The target is a bacterial molybdopterin synthase sulfur carrier subunit.

Target sequence: MVEAKVQFFGPVRGIVRKKEQIVVLDDGATLRGLLEELGRSNGPEFQCYIVVEGATLNPALLVALNGQSVDRIQNLDTPLPHGSVVDVMLAVPIKGG

Starting nanobody, numbered sequentially along the chain: QVQLVESGGGLVQPRGSLRLSCAASGFTLSDAYVSWYRQAPGKEREMVSTIFRRGDYTNYSDSVKGRFTISRDNAKNTVYLHMNSLKPEDTAVYYCNAETYDYDPWGQGTQVTVSS

The predicted pose of the binder on its target:
């Protein structure tokens, strides 16, 4: 079993309505599998940022695995270490308010 | 008390260089996503650059890419914005923001003026 802690930063919290999420996956699970589970569990607004067809994430979604940025094309299928920390945020400009 | 203080702004000639500092107290900057924003008079605040927590990835707006460099010095609990090849359109108040698990503080800003 692989346990990962997902931490949400910035405006994405308004979409998922939480600061973090603990995800438990089967052995050999990948970052792709984690992101697909996040899409399933966080509703359709968030799911539209998770693009699994073609192995590409929405460019507005920033992901870091254990403090390092993720190559959206080459690293999604790397197995997750147990106890991984995955950061998720949206790279959106702040509009005047 | 959680605080960010920007410094290093000033008046500079076109094509000049300037280094801004964002010093944190009350929390550890290496645990934050730290961004520089700027706001020119009459315009909306816009993102300039972000450094990921723990320091291995940086992102830049297209308008500054290749000219500005963001970096972090964990020993000084400080993030820098190294600005090169400055242009009059870079004139703005520059703000530092940190997004942490618990806090999202902003600094009070530092003025950068690029004159001909």
């Amino acid at each position: 079993m692989v346990e990962a802690k997902v931490q949400f930063f910035g405006p994405v919290r308004g979409i998922v309505r939480k600061k973090e999420q603990i995800v438990v996956l089967d052995d050999g699970a990948t970052l792709r599998g984690l992101l697909e589970e996040l899409g399933r569990s966080n509703g359709p607004e968030f799911q539209c940022y998770i693009v699994v067809e073609g192995a590409t994430l929405n460019p507005a979604l920033l992901v870091a695995l254990n403090g390092q940025s993720v190559d959206r094309i080459q690293n999604l299928d790397t197995p997750l270490p147990h106890g991984s920390v995955v950061d998720v945020m949206l790279a959106v400009p702040i509009k005047g308010g | 008390q959680v605080q960010l203080v920007e410094s290093g702004g000033g008046l500079v000639q076109p094509r000049g260089s300037l280094r801004l500092s964002c010093a944190a107290s009350g929390f550890t900057l290496s645990d934050a996503y730290v961004s520089w924003y700027r706001q020119a008079p009459g315009k909306e605040r816009e993102m300039v650059s972000t450094i990921f927590r723990r320091g291995d990835y940086t992102n830049y707006s297209d308008s500054v890419k290749g000219r500005f460099t963001i970096s972090r010095d964990n020993a000084k609990n400080t993030v820098y914005l190294h600005m090169n090849s400055l242009k009059p359109e870079d004139t703005a108040v520059y703000y530092c923001n940190a997004e942490t698990y618990d806090y999202d503080p902003w600094g009070q800003g530092t003025q950068v003026t690029v004159s001909s």

All structures and binding changes described here are a computational model's predictions, not experimental observations.

## Round 1: R54Y and Y101F

The first swaps are R54Y in the binder's CDR2 and Y101F in its CDR3. The starting design has no reliable placement on the target, so neither old residue has known partners. The predicted effect on binding is neutral, and the start remains the current lead.

Y54 lies against target G67, while F101 meets target Q7 and K19 and hydrogen-bonds to K19 through its own backbone. These contacts bring no apparent advantage.

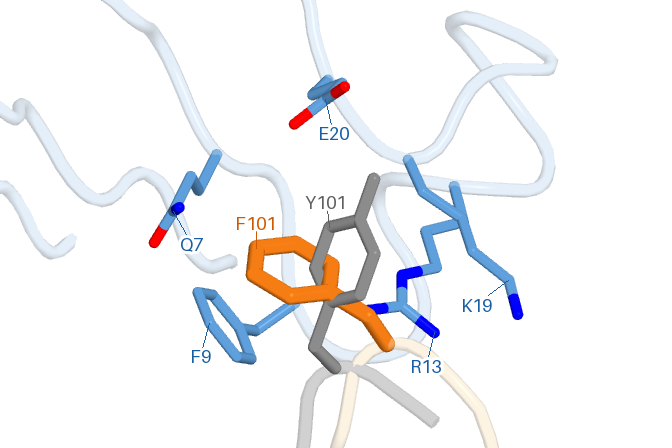
Y101F near target Q7, F9 and K19, with the old side chain gray, the new one orange and target residues blue. Here and below, any dashes link polar atoms that lie close in one sampled model; the description keeps to bonds found in a majority of the models.

## Round 2: Y33K and R53F

Y33K in CDR1 and R53F in CDR2 also replace residues without assignable contacts. Predicted affinity falls relative to the current lead. The variant's placement is uncertain too, so neither swap can be singled out.

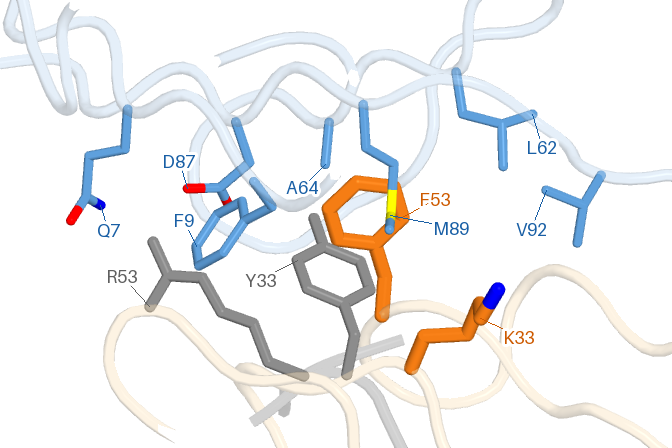
Y33K and R53F near target Q7, F9, D87 and M89.

## Round 3: Y57F

Y57F removes a hydroxyl in CDR2, from a residue whose partners are still unknown. The swap leaves modelled binding about as it is. The pose stays unresolved, and the current lead stands.

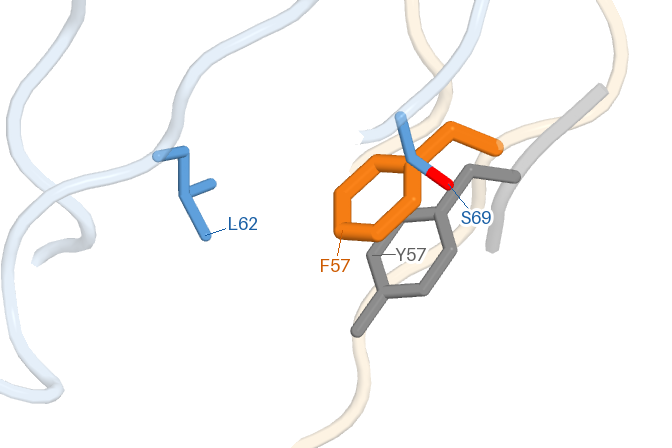
Y57F near target L62 and S69.

## Round 4: R54H and E99D

R54H is paired with E99D, which shortens an acidic CDR3 side chain. Neither old residue has a defined contact. With both introduced, predicted binding improves, and this becomes the current lead.

D99 rests on target F9, hydrogen-bonds to the backbone of target G10 and forms a salt bridge with target R13. H54 only grazes target G67. The shorter acid may help settle the pose, though the swaps are not tested separately.

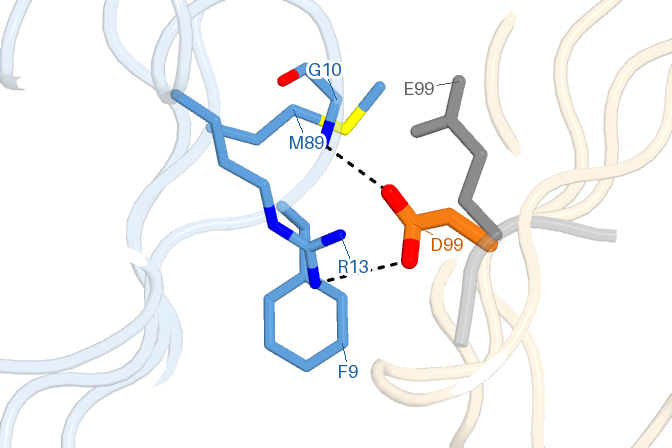
E99D near target F9, G10 and R13.

## Round 5: Y101H and D102G

Y101H and D102G alter neighbors in CDR3. Y101 lies against target Q7, F9 and K19, and hydrogen-bonds to target E20 and, through its backbone, to target R13. D102 just brushes target K19. The computed effect is neutral, so the current lead stays.

H101 keeps the packing but trades those bonds for one to the target's K19 backbone, and G102 still brushes K19. Binder D104 gains a salt bridge with target R13. Gains and losses may cancel.

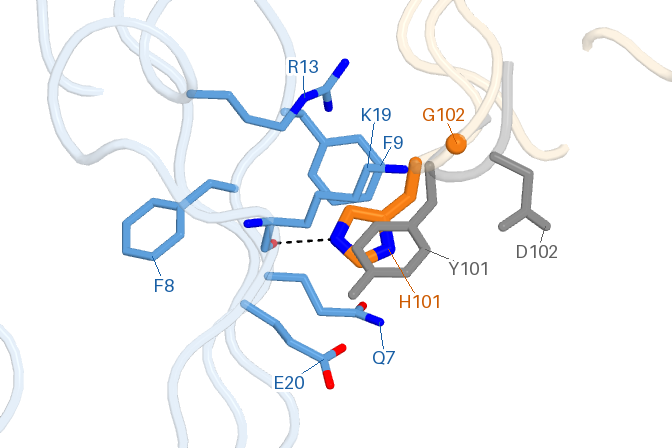
Y101H and D102G near target Q7, F9, R13 and K19.

## Round 6: Y101K

Y101K puts a flexible, positive side chain in place of the ring lying on target Q7, F9 and K19. Predicted affinity drops.

K101 makes only a backbone hydrogen bond to target K19. The lost packing probably matters, and a positive charge may sit poorly near target R13 and K19.

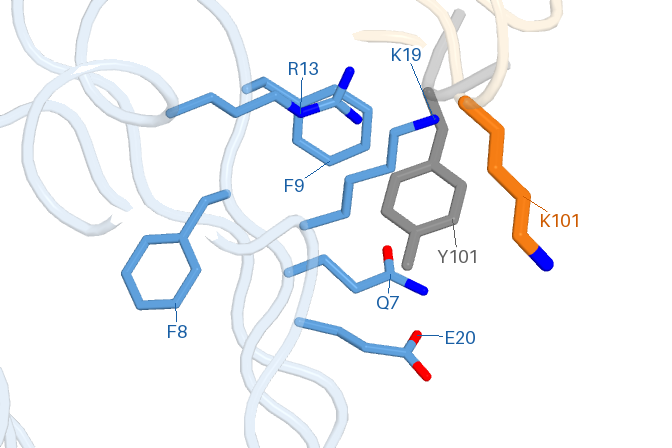
Y101K near target Q7, F9, R13 and K19.

## Round 7: Y57P

Y57P replaces a tyrosine that rests against target S69. The swap weakens modelled binding.

P57 still touches S69, but binder F52 loses contact with target L62. Proline restricts the backbone and may distort CDR2.

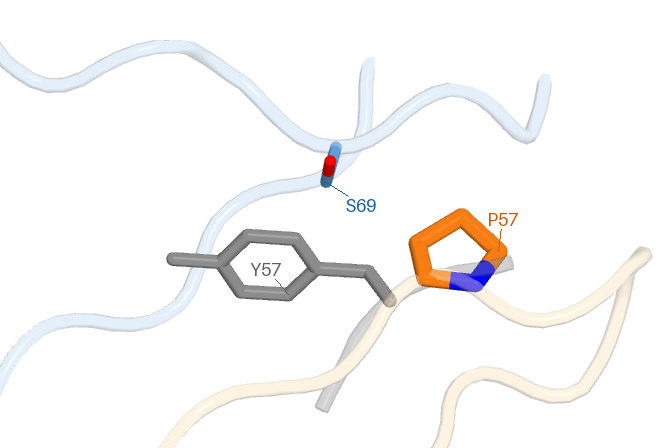
Y57P beside target S69.

## Round 8: F52L

F52L shrinks the CDR2 side chain that covers target L62, A64 and S69. With leucine here, predicted binding is weakened.

The model can no longer place the binder reliably. This largely nonpolar patch may need the breadth of an aromatic ring.

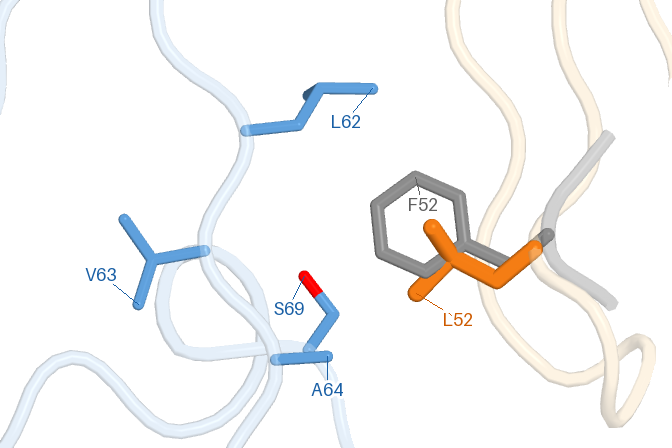
F52L near target L62, A64 and S69.

## Round 9: R53G

R53G removes a side chain that hydrogen-bonds to target Q7, leans on target F9 and forms a salt bridge with target D87. The predicted effect is a large reduction in binding.

No dependable pose remains, suggesting that the arginine anchors the binder.

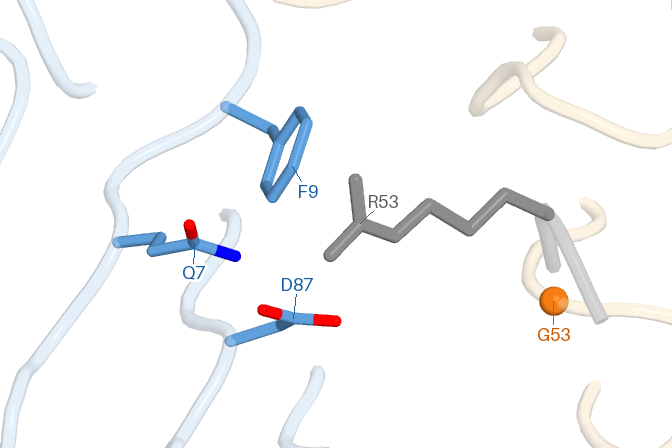
R53G near target Q7, F9 and D87.

## Round 10: R53L

R53L offers a hydrophobic replacement for the same arginine, the partner of target Q7, F9 and D87. Computed affinity falls sharply.

Again the placement is uncertain. Leucine supplies bulk but no charge or hydrogen-bonding group, which this site probably requires.

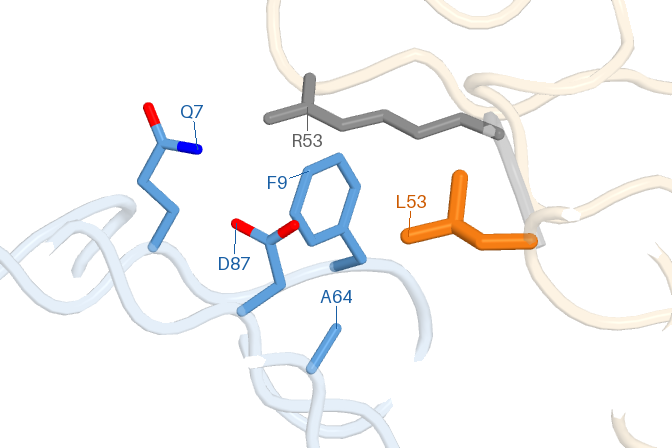
R53L near target Q7, F9 and D87.

## Round 11: Y101N

Y101N substitutes a small amide for the tyrosine that touches target Q7, F9, R13, K19 and E20. The swap strengthens predicted binding and joins the current lead.

N101 stays against target F9 and hydrogen-bonds to the target backbone at F8 and K19, while its own backbone also bonds to K19. The salt bridge from binder D104 to target R13 appears, but it also did in round 5 without a net benefit. The likelier explanation is the amide's fit to the target backbone, since neither histidine nor lysine bonds to F8.

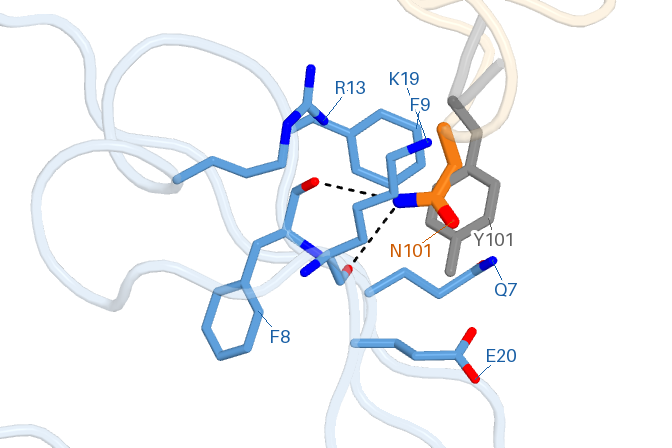
Y101N near target Q7, F8, F9 and K19.

## Round 12: Y33F

Y33F takes the hydroxyl from a tyrosine that nestles against target F9, D87 and M89 and hydrogen-bonds to D87. Once it is introduced, modelled binding is greatly weakened.

F33 still meets F9 and M89 but loses D87. Binder F52, N101 and D104 also lose their links to target S69, F8 and R13, respectively. The hydroxyl seems to keep the wider interface aligned.

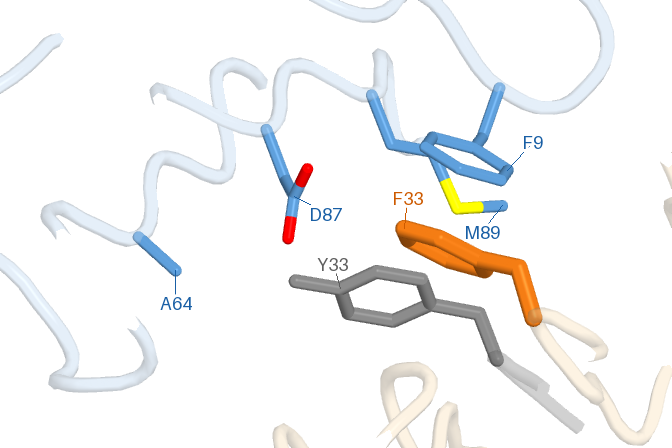
Y33F near target F9, D87 and M89.

## Round 13: D104W

D104W exchanges the CDR3 aspartate that forms a salt bridge with target R13 for a large aromatic residue. The predicted effect is a large improvement, making this the current lead.

W104 lies against R13, plausibly because an indole ring pairs well with arginine's flat, positive end. Binder N101 also gains a hydrogen bond to target Q7, and binder D102 a salt bridge with target K19. Giving up one salt bridge may thus let the whole loop sit better.

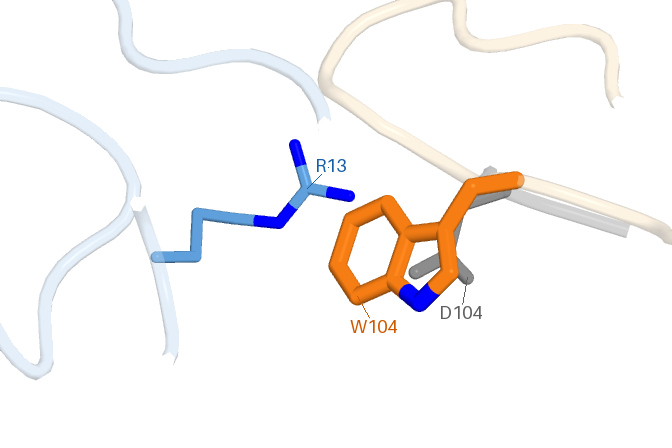
D104W beside target R13.

## Round 14: R53F

R53F, this time alone, puts a ring in place of the arginine engaging target Q7, F9 and D87. Predicted affinity falls steeply.

The pose becomes unreliable, as with glycine and leucine. Aromatic bulk apparently cannot replace the polar bonds.

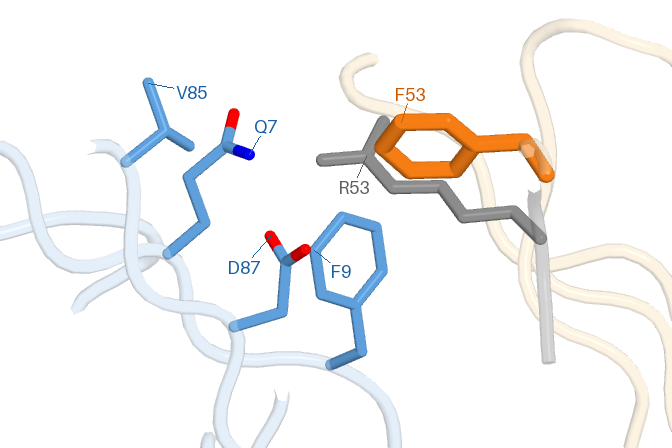
R53F near target Q7, F9 and D87.

## Round 15: Y57F and W104N

Y57F and W104N change the residues resting on target S69 and R13, respectively. Together they greatly weaken computed binding.

F57 keeps its contact, but N104 finds no lasting partner. Binder N101 loses target Q7 and the F8 backbone, though its own backbone bonds to target K19 again. Losing tryptophan is the likelier cause, as Y57F alone was neutral, albeit in a design with an uncertain pose.

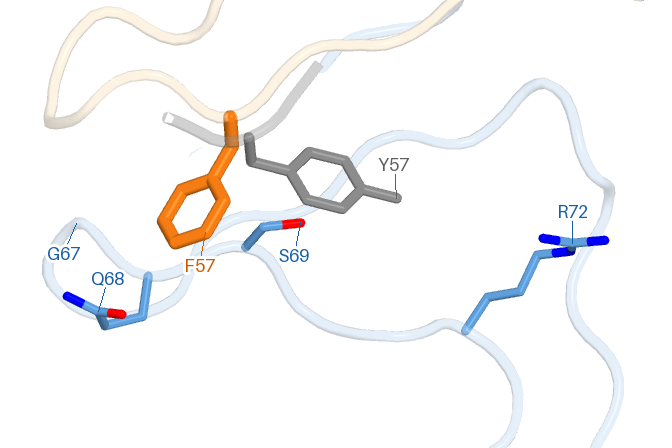
Y57F near target G67, Q68, S69 and R72.

## Round 16: Y57A and N59H

Y57A and N59H both lie in CDR2, where Y57 contacts target S69 and N59 contacts target L62. With this pair, predicted binding improves, and both swaps enter the current lead.

A57 only skims S69, while H59 keeps L62 and reaches target A91. The histidine's broader coverage may help, but so might removing the tyrosine, and this round cannot separate them.

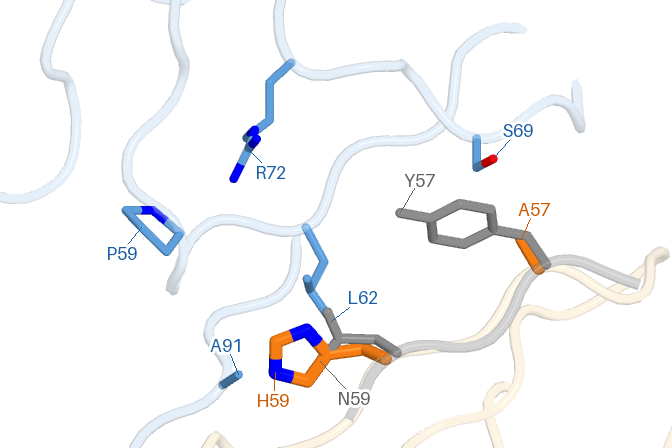
Y57A and N59H near target L62, S69 and A91.

## Round 17: S30D

S30D adds a negative charge in CDR1, at a serine with no persistent target contact. The predicted effect is neutral, and the swap is not kept.

D30 finds no steady partner either, which probably explains the result.

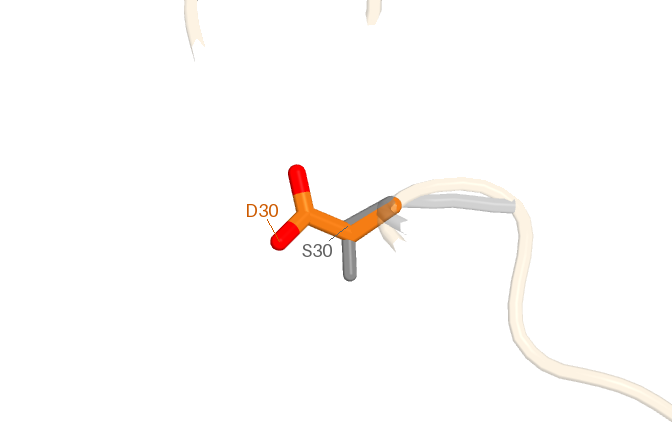
S30D, with no target residue close enough to draw.

## What this target wants

The best design comes from round 16 and carries R54H, Y57A, N59H, E99D, Y101N and D104W. It has a confidently modelled interface and is predicted to bind far better than the start.

Final nanobody: QVQLVESGGGLVQPRGSLRLSCAASGFTLSDAYVSWYRQAPGKEREMVSTIFRHGDATHYSDSVKGRFTISRDNAKNTVYLHMNSLKPEDTAVYYCNADTNDYWPWGQGTQVTVSS

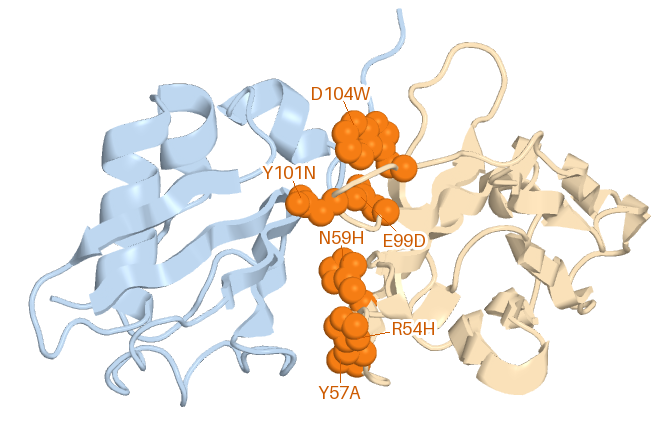
The final complex, with the target pale blue, the binder pale orange and side chains that differ from the start as orange spheres.

The predictions favor a binder that surrounds target F9 with side chains that also make specific polar bonds. Binder Y33 and R53 both engage target D87, through a hydroxyl and a positive charge. In CDR3, the model prefers a short acid at 99 for target G10 and R13, a small amide at 101 for target Q7 and the nearby backbone, and tryptophan at 104 against R13. Binder D102 pairs with target K19.

Over target L62, the favored design has an aromatic ring at binder position 52 and histidine at 59, with alanine sufficient at 57. Other binder contacts remain untested: Y37, R45 and W106 meet target I94, while E44, M47 and T50 meet target P93, A91 and M89, respectively.

The predictions argue against removing the binder's arginine at 53 or hydroxyl at 33, shrinking 52 or 104, and placing lysine at 101 or proline at 57.